# Shaping a minibinder against an ArnR1-like winged helix protein

The target was an ArnR1-like winged helix-turn-helix domain-containing protein from the TACK group of archaea.

Target sequence: MTLLKSHIRILKELVNKGEKGVTASKLVSKREYRVKVIKFLESEGLVKVSYSGGGMRVYATERAKKLLERIEKERPELLVNS

The binder was a helical miniprotein of 88 residues.

Starting sequence: MSKKKKKKLLKIKKKIKKIFEKIKKTISKEVKFYLFALLHNAEKVIEGENVDEAIDNIKEIFKLLKDKKGKHFKEIRKLIKKFLKIAQ

Folding the sequences together gives this model.
């Protein structure tokens, strides 16, 4: 599995927001790409999605938090452009 | 970025999109996602939104496509190189 810089930026924002989560439209503005990228991250176990508020709200998983910690230690250059 | 460069980049993106539409039904879901991401990030470069991040994403997608065989992927990689040369 290879994460693009945009995926890492999304995960950073989600981890930062914690239990509040982030609406999917705020993470990715273009609807067609939004669905595909969120489904990709969900399939990798990196996000969870809730529809209870009438829209798609996205949360980081514990797996995402651990992945970002590993990236910070081993590939910090991937976090610079966020 | 000049209007002339934007026009060239848009033409390259359109060529990539045409190839994507031709092969979309025959490629894996993973490759399809990366080609969709390629077009999305190319659009970001042209619009001037998150350009540095978009360029980095395009470079990573190029690496992921290096092992794909056939005339269509060869042309896509050629178009990516041309896109990056103009955008940078």
């Amino acid at each position: 599995m290879t994460l693009l810089k945009s995926h890492i930026r999304i995960l950073k924002e989600l981890v930062n927001k914690g239990e509040k989560g982030v609406t999917a439209s705020k993470l990715v503005s273009k609807r067609e790409y939004r669905v595909k990228v969120i489904k990709f991250l969900e399939s990798e176990g990196l996000v969870k999605v809730s529809y209870s508020g009438g829209g798609m709200r996205v949360y980081a998983t514990e797996r995402a938090k651990k992945l970002l910690e590993r990236i910070e230690k081993e590939r910090p250059e991937l976090l610079v452009n966020s | 970025m000049s209007k002339k460069k934007k026009k060239k980049l848009l033409k390259i993106k359109k060529k990539i999109k045409k190839i994507f539409e031709k092969i979309k039904k025959t490629i894996s879901k993973e490759v399809k996602f990366y080609l969709f991401a390629l077009l999305h990030n190319a659009e970001k470069v042209i619009e001037g939104e998150n350009v540095d991040e978009a360029i980095d994403n395009i470079k990573e997608i190029f690496k992921l496509l290096k092992d794909k065989k056939g005339k269509h992927f060869k042309e896509i990689r050629k178009l990516i190189k041309k896109f990056l040369k103009i955008a940078q």

The site joined the target's N-terminal stretch, from Thr2 to Arg9, to a second patch running from Lys30 to Phe40. Binder helix 3 lay along the first, while helix 2 mainly covered the second. All structures and outcomes described here were predicted by computation, and none was tested in an experiment.

## Helix 3 and the start of the target's first helix

Introducing p.Glu47Asp/p.Asn57Asp was predicted to raise binding greatly. Binder Asn57 had hydrogen-bonded to the backbone of target Lys5. Asp57 kept that bond, added bonds to the backbone and side chain of target Ser6, and rested against Leu4. A carboxylate suits the exposed backbone amides at the start of a helix, which may explain the gain. Binder residue 47 had no lasting contact in either form at this stage, though its contribution was not isolated. Both changes were carried forward.

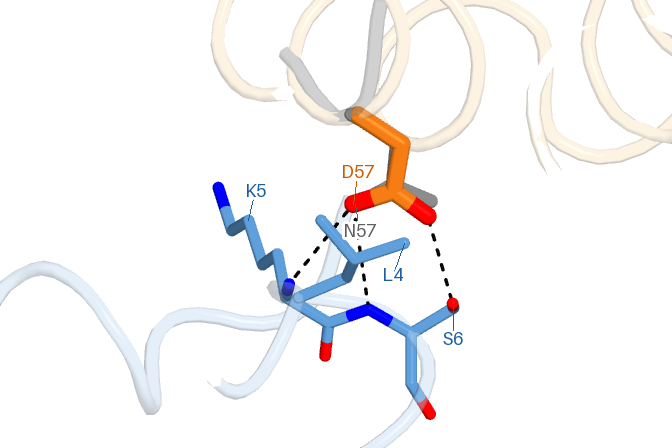
The change p.Asn57Asp beside target Leu4, Lys5 and Ser6, with the old side chain gray, the new one orange and target residues blue. Throughout, dashed lines are the polar contacts of just the one model drawn; the description keeps to bonds found in a majority of the models.

When the binder was edited by p.Glu53Trp/p.Asp57Glu, it was expected to bind far less strongly than the best design so far. Binder Glu53 had lain against target Ser6 and formed a salt bridge with Arg9, which tryptophan cannot do. The mutant could not be placed reliably, so its new contacts were unknown; losing that charge while disturbing the bonds of binder Asp57 was a plausible cause.

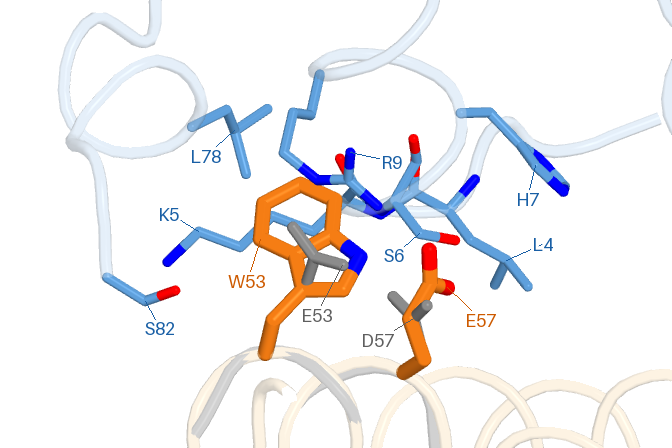
The p.Glu53Trp/p.Asp57Glu mutant laid onto the earlier pose, near target Leu4, Lys5, Ser6 and Arg9.

The binder was next altered by p.Asp57Glu alone, and its predicted grip loosened. Glu57 still touched target Leu4 and hydrogen-bonded to Ser6, but the backbone bonds were gone. The pose shifted, and binder Glu43 and Glu53 lost their packing against target Lys30 and Ser6, respectively. Since the charge was unchanged, the extra methylene probably made the side chain too long for this niche.

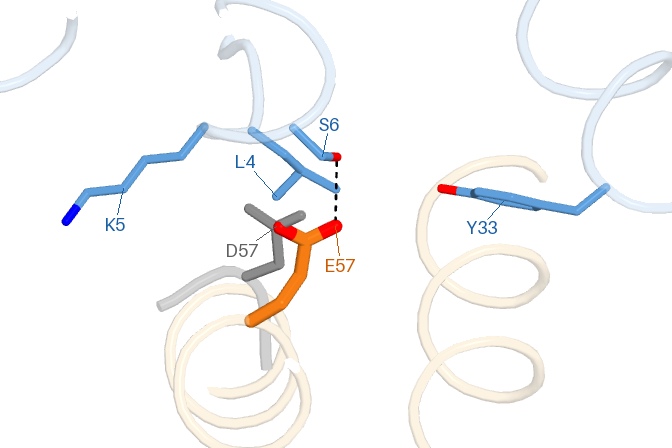
The change p.Asp57Glu with target Leu4, Lys5, Ser6 and Tyr33.

Within the binding region, p.Glu30Met/p.Glu53Tyr strongly disfavored modelled binding. Binder Glu30 had touched target Met1, and Glu53 had paired with target Arg9. No dependable arrangement of the complex emerged. An aromatic ring at binder position 53 had again accompanied a large loss, suggesting that the salt bridge mattered, although this position was never changed alone.

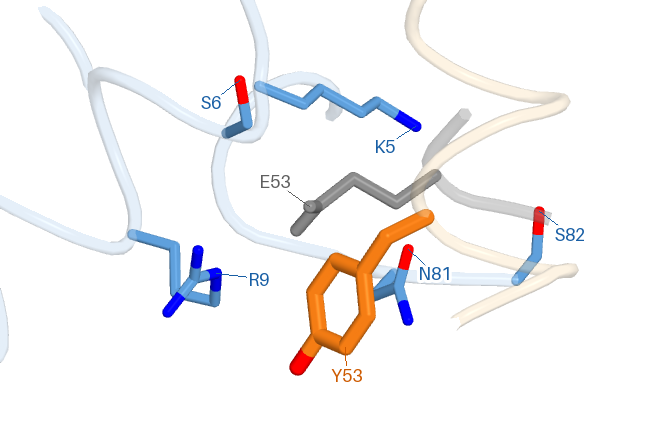
The change p.Glu53Tyr near target Lys5, Ser6 and Arg9.

## Helix 2 and the target's aromatic patch

Applied to the best design so far, p.Ala37Trp/p.Asp57Val yielded a much looser predicted binder. Binder Ala37 had sat against target Tyr33, where tryptophan may have lacked room, and valine could not supply the side-chain hydrogen bonds of binder Asp57. With no trustworthy pose, neither explanation could be confirmed.

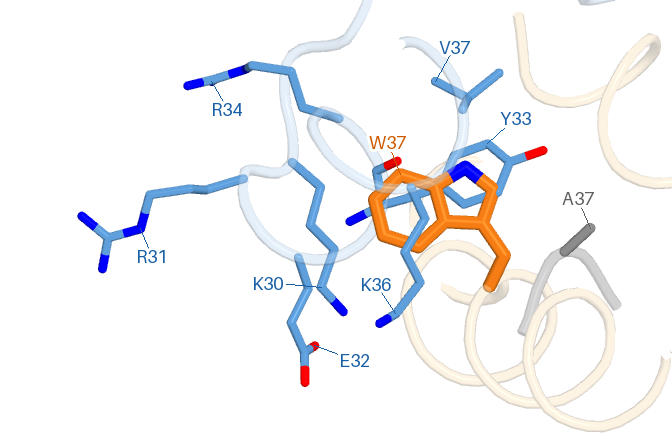
The change p.Ala37Trp, laid onto the earlier pose, near target Tyr33, Lys36 and Val37.

Introducing p.Phe33His/p.Asn41His raised computed binding. Binder Phe33 had nestled among target His7, Tyr33, Lys36, Val37 and Phe40. His33 gave up Lys36 but hydrogen-bonded to His7 and kept the other contacts. Binder His41 formed a hydrogen bond to target Ser6, where Asn41 had lacked a regular partner, and binder Asp57 gained packing against target Lys5. Histidine combines a flat ring with polar nitrogens, which seemed to suit this mixed surface. Both changes were kept, their separate shares unknown.

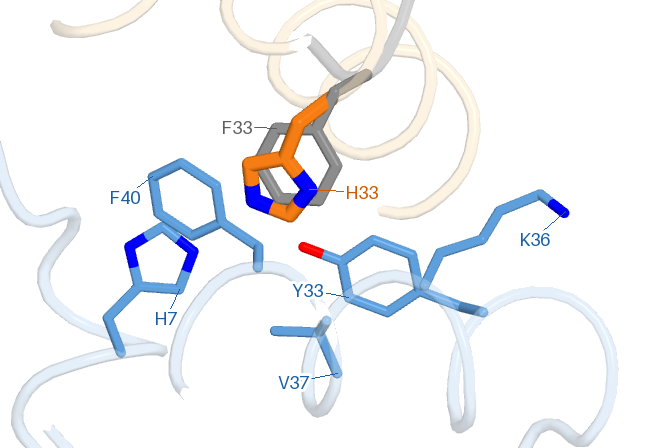
The change p.Phe33His among target His7, Tyr33, Lys36, Val37 and Phe40.

## Around target Leu4 and Lys30

With p.Tyr34Trp/p.Glu60Asp, the binder was predicted to hold the target much less strongly. Binder Tyr34 had hydrogen-bonded to the backbone of target Thr2 and leaned on Leu4, whereas Trp34 made no persistent contact. Binder Glu60 had packed against both residues, but the shorter Asp60 only grazed Leu4. Together the changes apparently released the target's N-terminal tail.

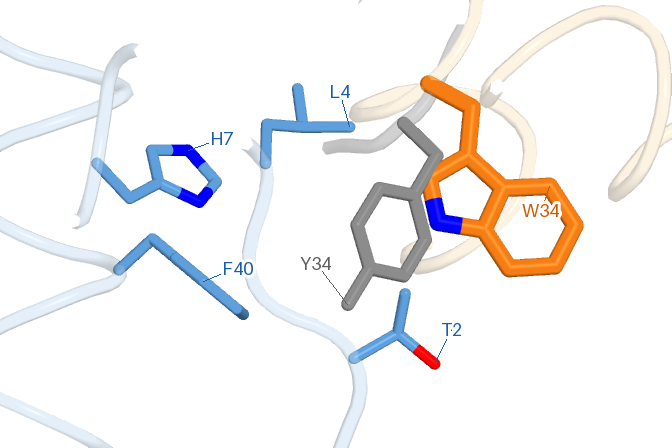
The change p.Tyr34Trp beside target Thr2, Leu4, His7 and Phe40.

The binder was altered by p.Lys44Met, and its modelled grip tightened. Binder Lys44 had placed a positive charge near target Arg9. Met44 instead lay against target Lys30, whose long hydrocarbon stem offers a nonpolar surface. Relief of repulsion, new packing or both could account for the gain. This mutant became the best design so far.

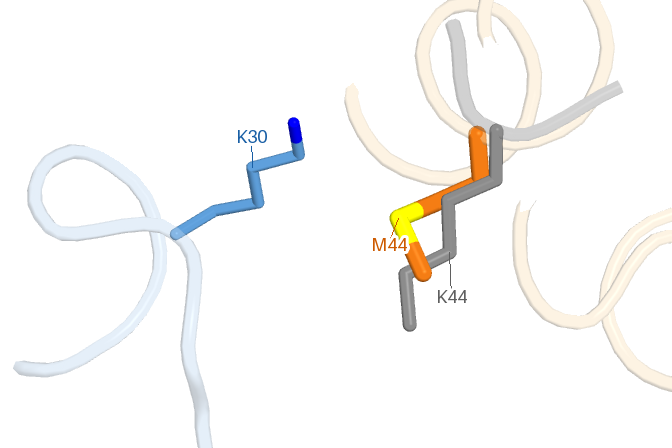
The change p.Lys44Met beside target Lys30.

Within the interface, p.Ile61Leu greatly disfavored predicted binding. Both side chains touched target Leu4, so the local contact did not explain the loss. Elsewhere, binder His33 lost its bond to target His7 and its packing against target Tyr33, and binder Tyr34 lost its bond to target Thr2. Moving a branch point on helix 3 may thus have changed how helix 2 was seated.

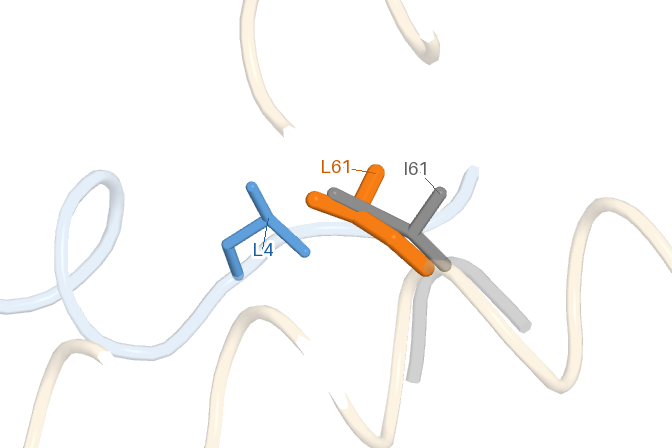
The change p.Ile61Leu beside target Leu4.

Applying p.Glu43Asp/p.Asp56Tyr yielded a binder computed to be about equivalent to the best design so far. Binder Glu43 had only brushed target Lys30, and Asp43 sat near the like charge of target Glu32. Binder Tyr56 kept the packing of Asp56 against target Lys5 but traded their salt bridge for contact with target Leu78. Binder Glu60 also slipped off target Leu4. Gains and losses may have cancelled, and neither change was kept.

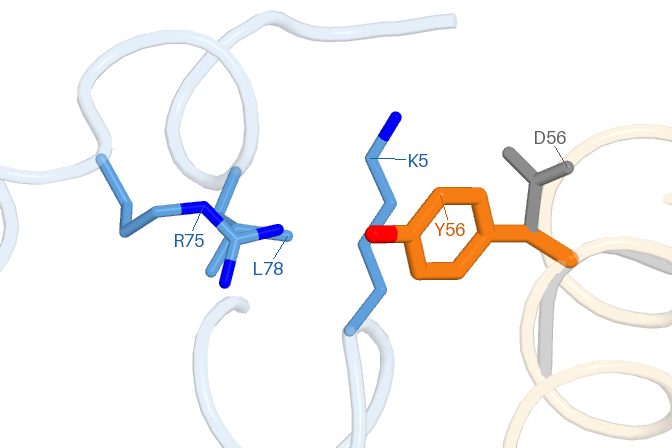
The change p.Asp56Tyr with target Lys5, Arg75 and Leu78.

## The helix 2 face and the binder's outer positions

Introducing p.His33Asp/p.Tyr34Gln lowered expected binding. Binder His33 had linked target His7 to the aromatic patch, and binder Tyr34 had held target Thr2 and Leu4. Neither replacement kept a stable contact, and binder His41 lost its bond to target Ser6. Polar side chains without rings probably covered this surface poorly.

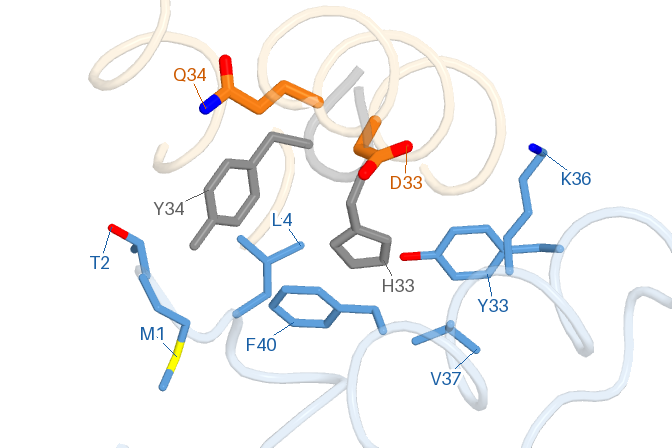
The changes p.His33Asp/p.Tyr34Gln near target Thr2, Leu4, Tyr33, Val37 and Phe40.

Edited by p.Glu21Asn, the binder was predicted to bind about as strongly as before. This position lay on binder helix 1, and neither residue engaged the target, which fitted the neutral result. The change was not retained.

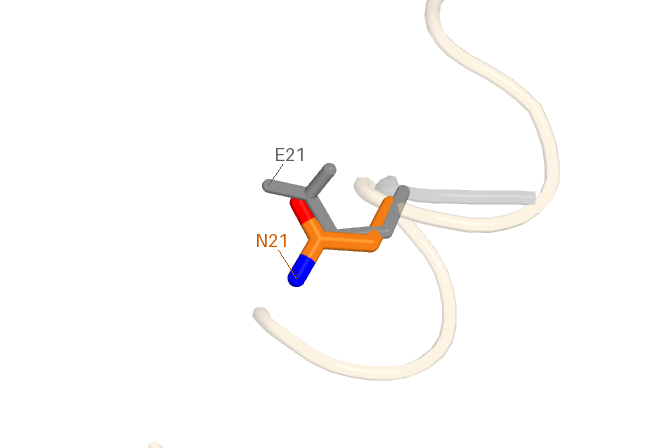
The change p.Glu21Asn, with no target residue near enough to draw.

The binder was altered by p.Lys29Asp/p.His33Asp, and its computed grip loosened greatly. Binder position 29 had no regular partner before or after. Asp33 exchanged the histidine's hydrogen bond and packing for a salt bridge with target Lys36. Binder Tyr34 moved its packing from target Leu4 to Met1, and binder Asp52 reached target Ser82, but binder His41 and Glu49 lost their links to target Ser6 and Lys30, respectively. The new contacts seemingly could not repay those given up.

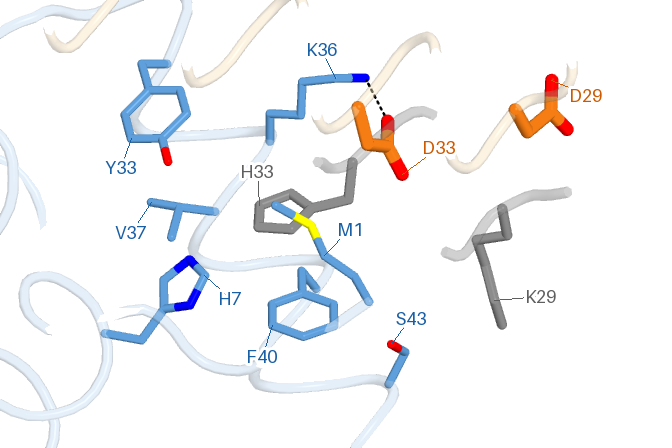
The changes p.Lys29Asp/p.His33Asp with target His7, Tyr33, Lys36, Val37 and Phe40.

Within the binding face, p.Tyr34Arg/p.His40Leu sharply disfavored modelled binding. Binder Tyr34 had held the target's tail, and binder His40 had rested on target Lys30 and Tyr33. The mutant's placement was too uncertain to assign contacts, but removing rings from both parts of the site may have cost it its fit.

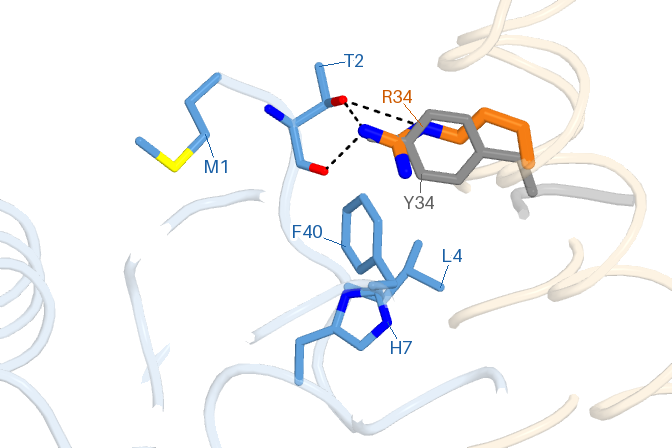
The change p.Tyr34Arg near target Met1, Thr2, Leu4, His7 and Phe40.

Applied to the best design so far, p.Lys29Asp/p.Glu43Gly yielded a binder of similar predicted strength and was not carried forward. Binder position 29 remained unengaged, and Gly43 gave up only a glancing contact with target Lys30. Tolerance of Asp29 here suggested that the loss with p.Lys29Asp/p.His33Asp owed more to Asp33, or to the combination.

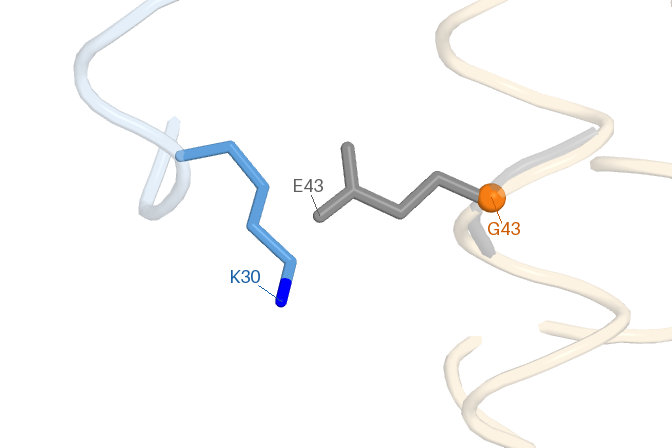
The change p.Glu43Gly beside target Lys30.

Introducing p.Asp67Asn left expected binding essentially intact. Neither side chain in this binder loop had a lasting target contact, so its charge appeared to matter little. The change was not kept.

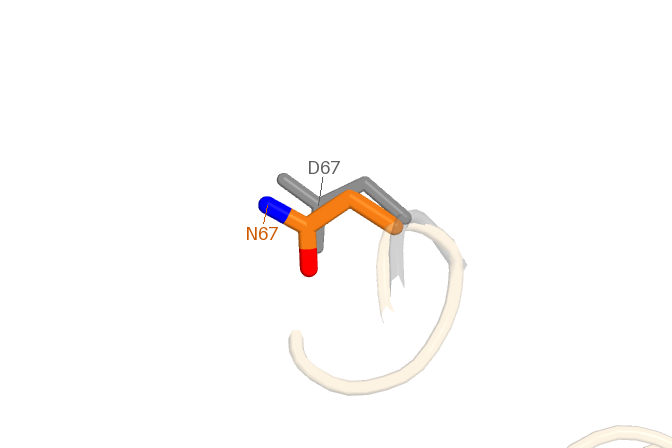
The change p.Asp67Asn, with no target residue close enough to show.

## The whole interface

The best design overall carried p.Phe33His/p.Asn41His/p.Lys44Met/p.Glu47Asp/p.Asn57Asp. It was predicted to bind far better than the starting design, and its interface was modelled with confidence.

Final sequence: MSKKKKKKLLKIKKKIKKIFEKIKKTISKEVKHYLFALLHHAEMVIDGENVDEAIDDIKEIFKLLKDKKGKHFKEIRKLIKKFLKIAQ

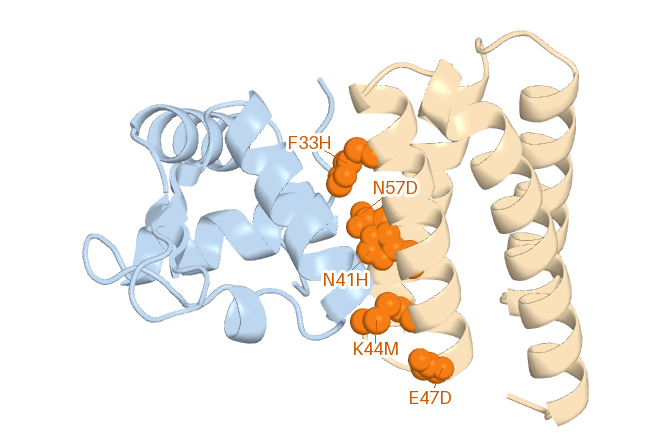
The final complex, with the target pale blue, the binder pale orange and side chains that differ from the start as orange spheres.

On binder helix 3, the predictions favored a short carboxylate, Asp57, against target Lys5 and Ser6, and the β-branched Ile61 against target Leu4. Less certainly, they favored an acidic Glu53 facing target Arg9 and the reach of Glu60 toward the target's tail.

On binder helix 2, they favored rings able to hydrogen-bond: His33 at target His7 and the aromatic patch, Tyr34 at target Thr2, and His41 at target Ser6. A small Ala37 and the ring of His40 covered target Tyr33. All these positions were judged only through paired changes. Around target Lys30, the favored design placed a nonpolar Met44, with binder Asp47 and Glu49 forming salt bridges.

The predictions argued against lengthening binder residue 57, swapping Ile61 for leucine, or placing a positive charge near target Arg9. From paired changes, they also cautioned against aspartate at binder position 33, replacement of Tyr34, and bulky aromatics at positions 37 and 53.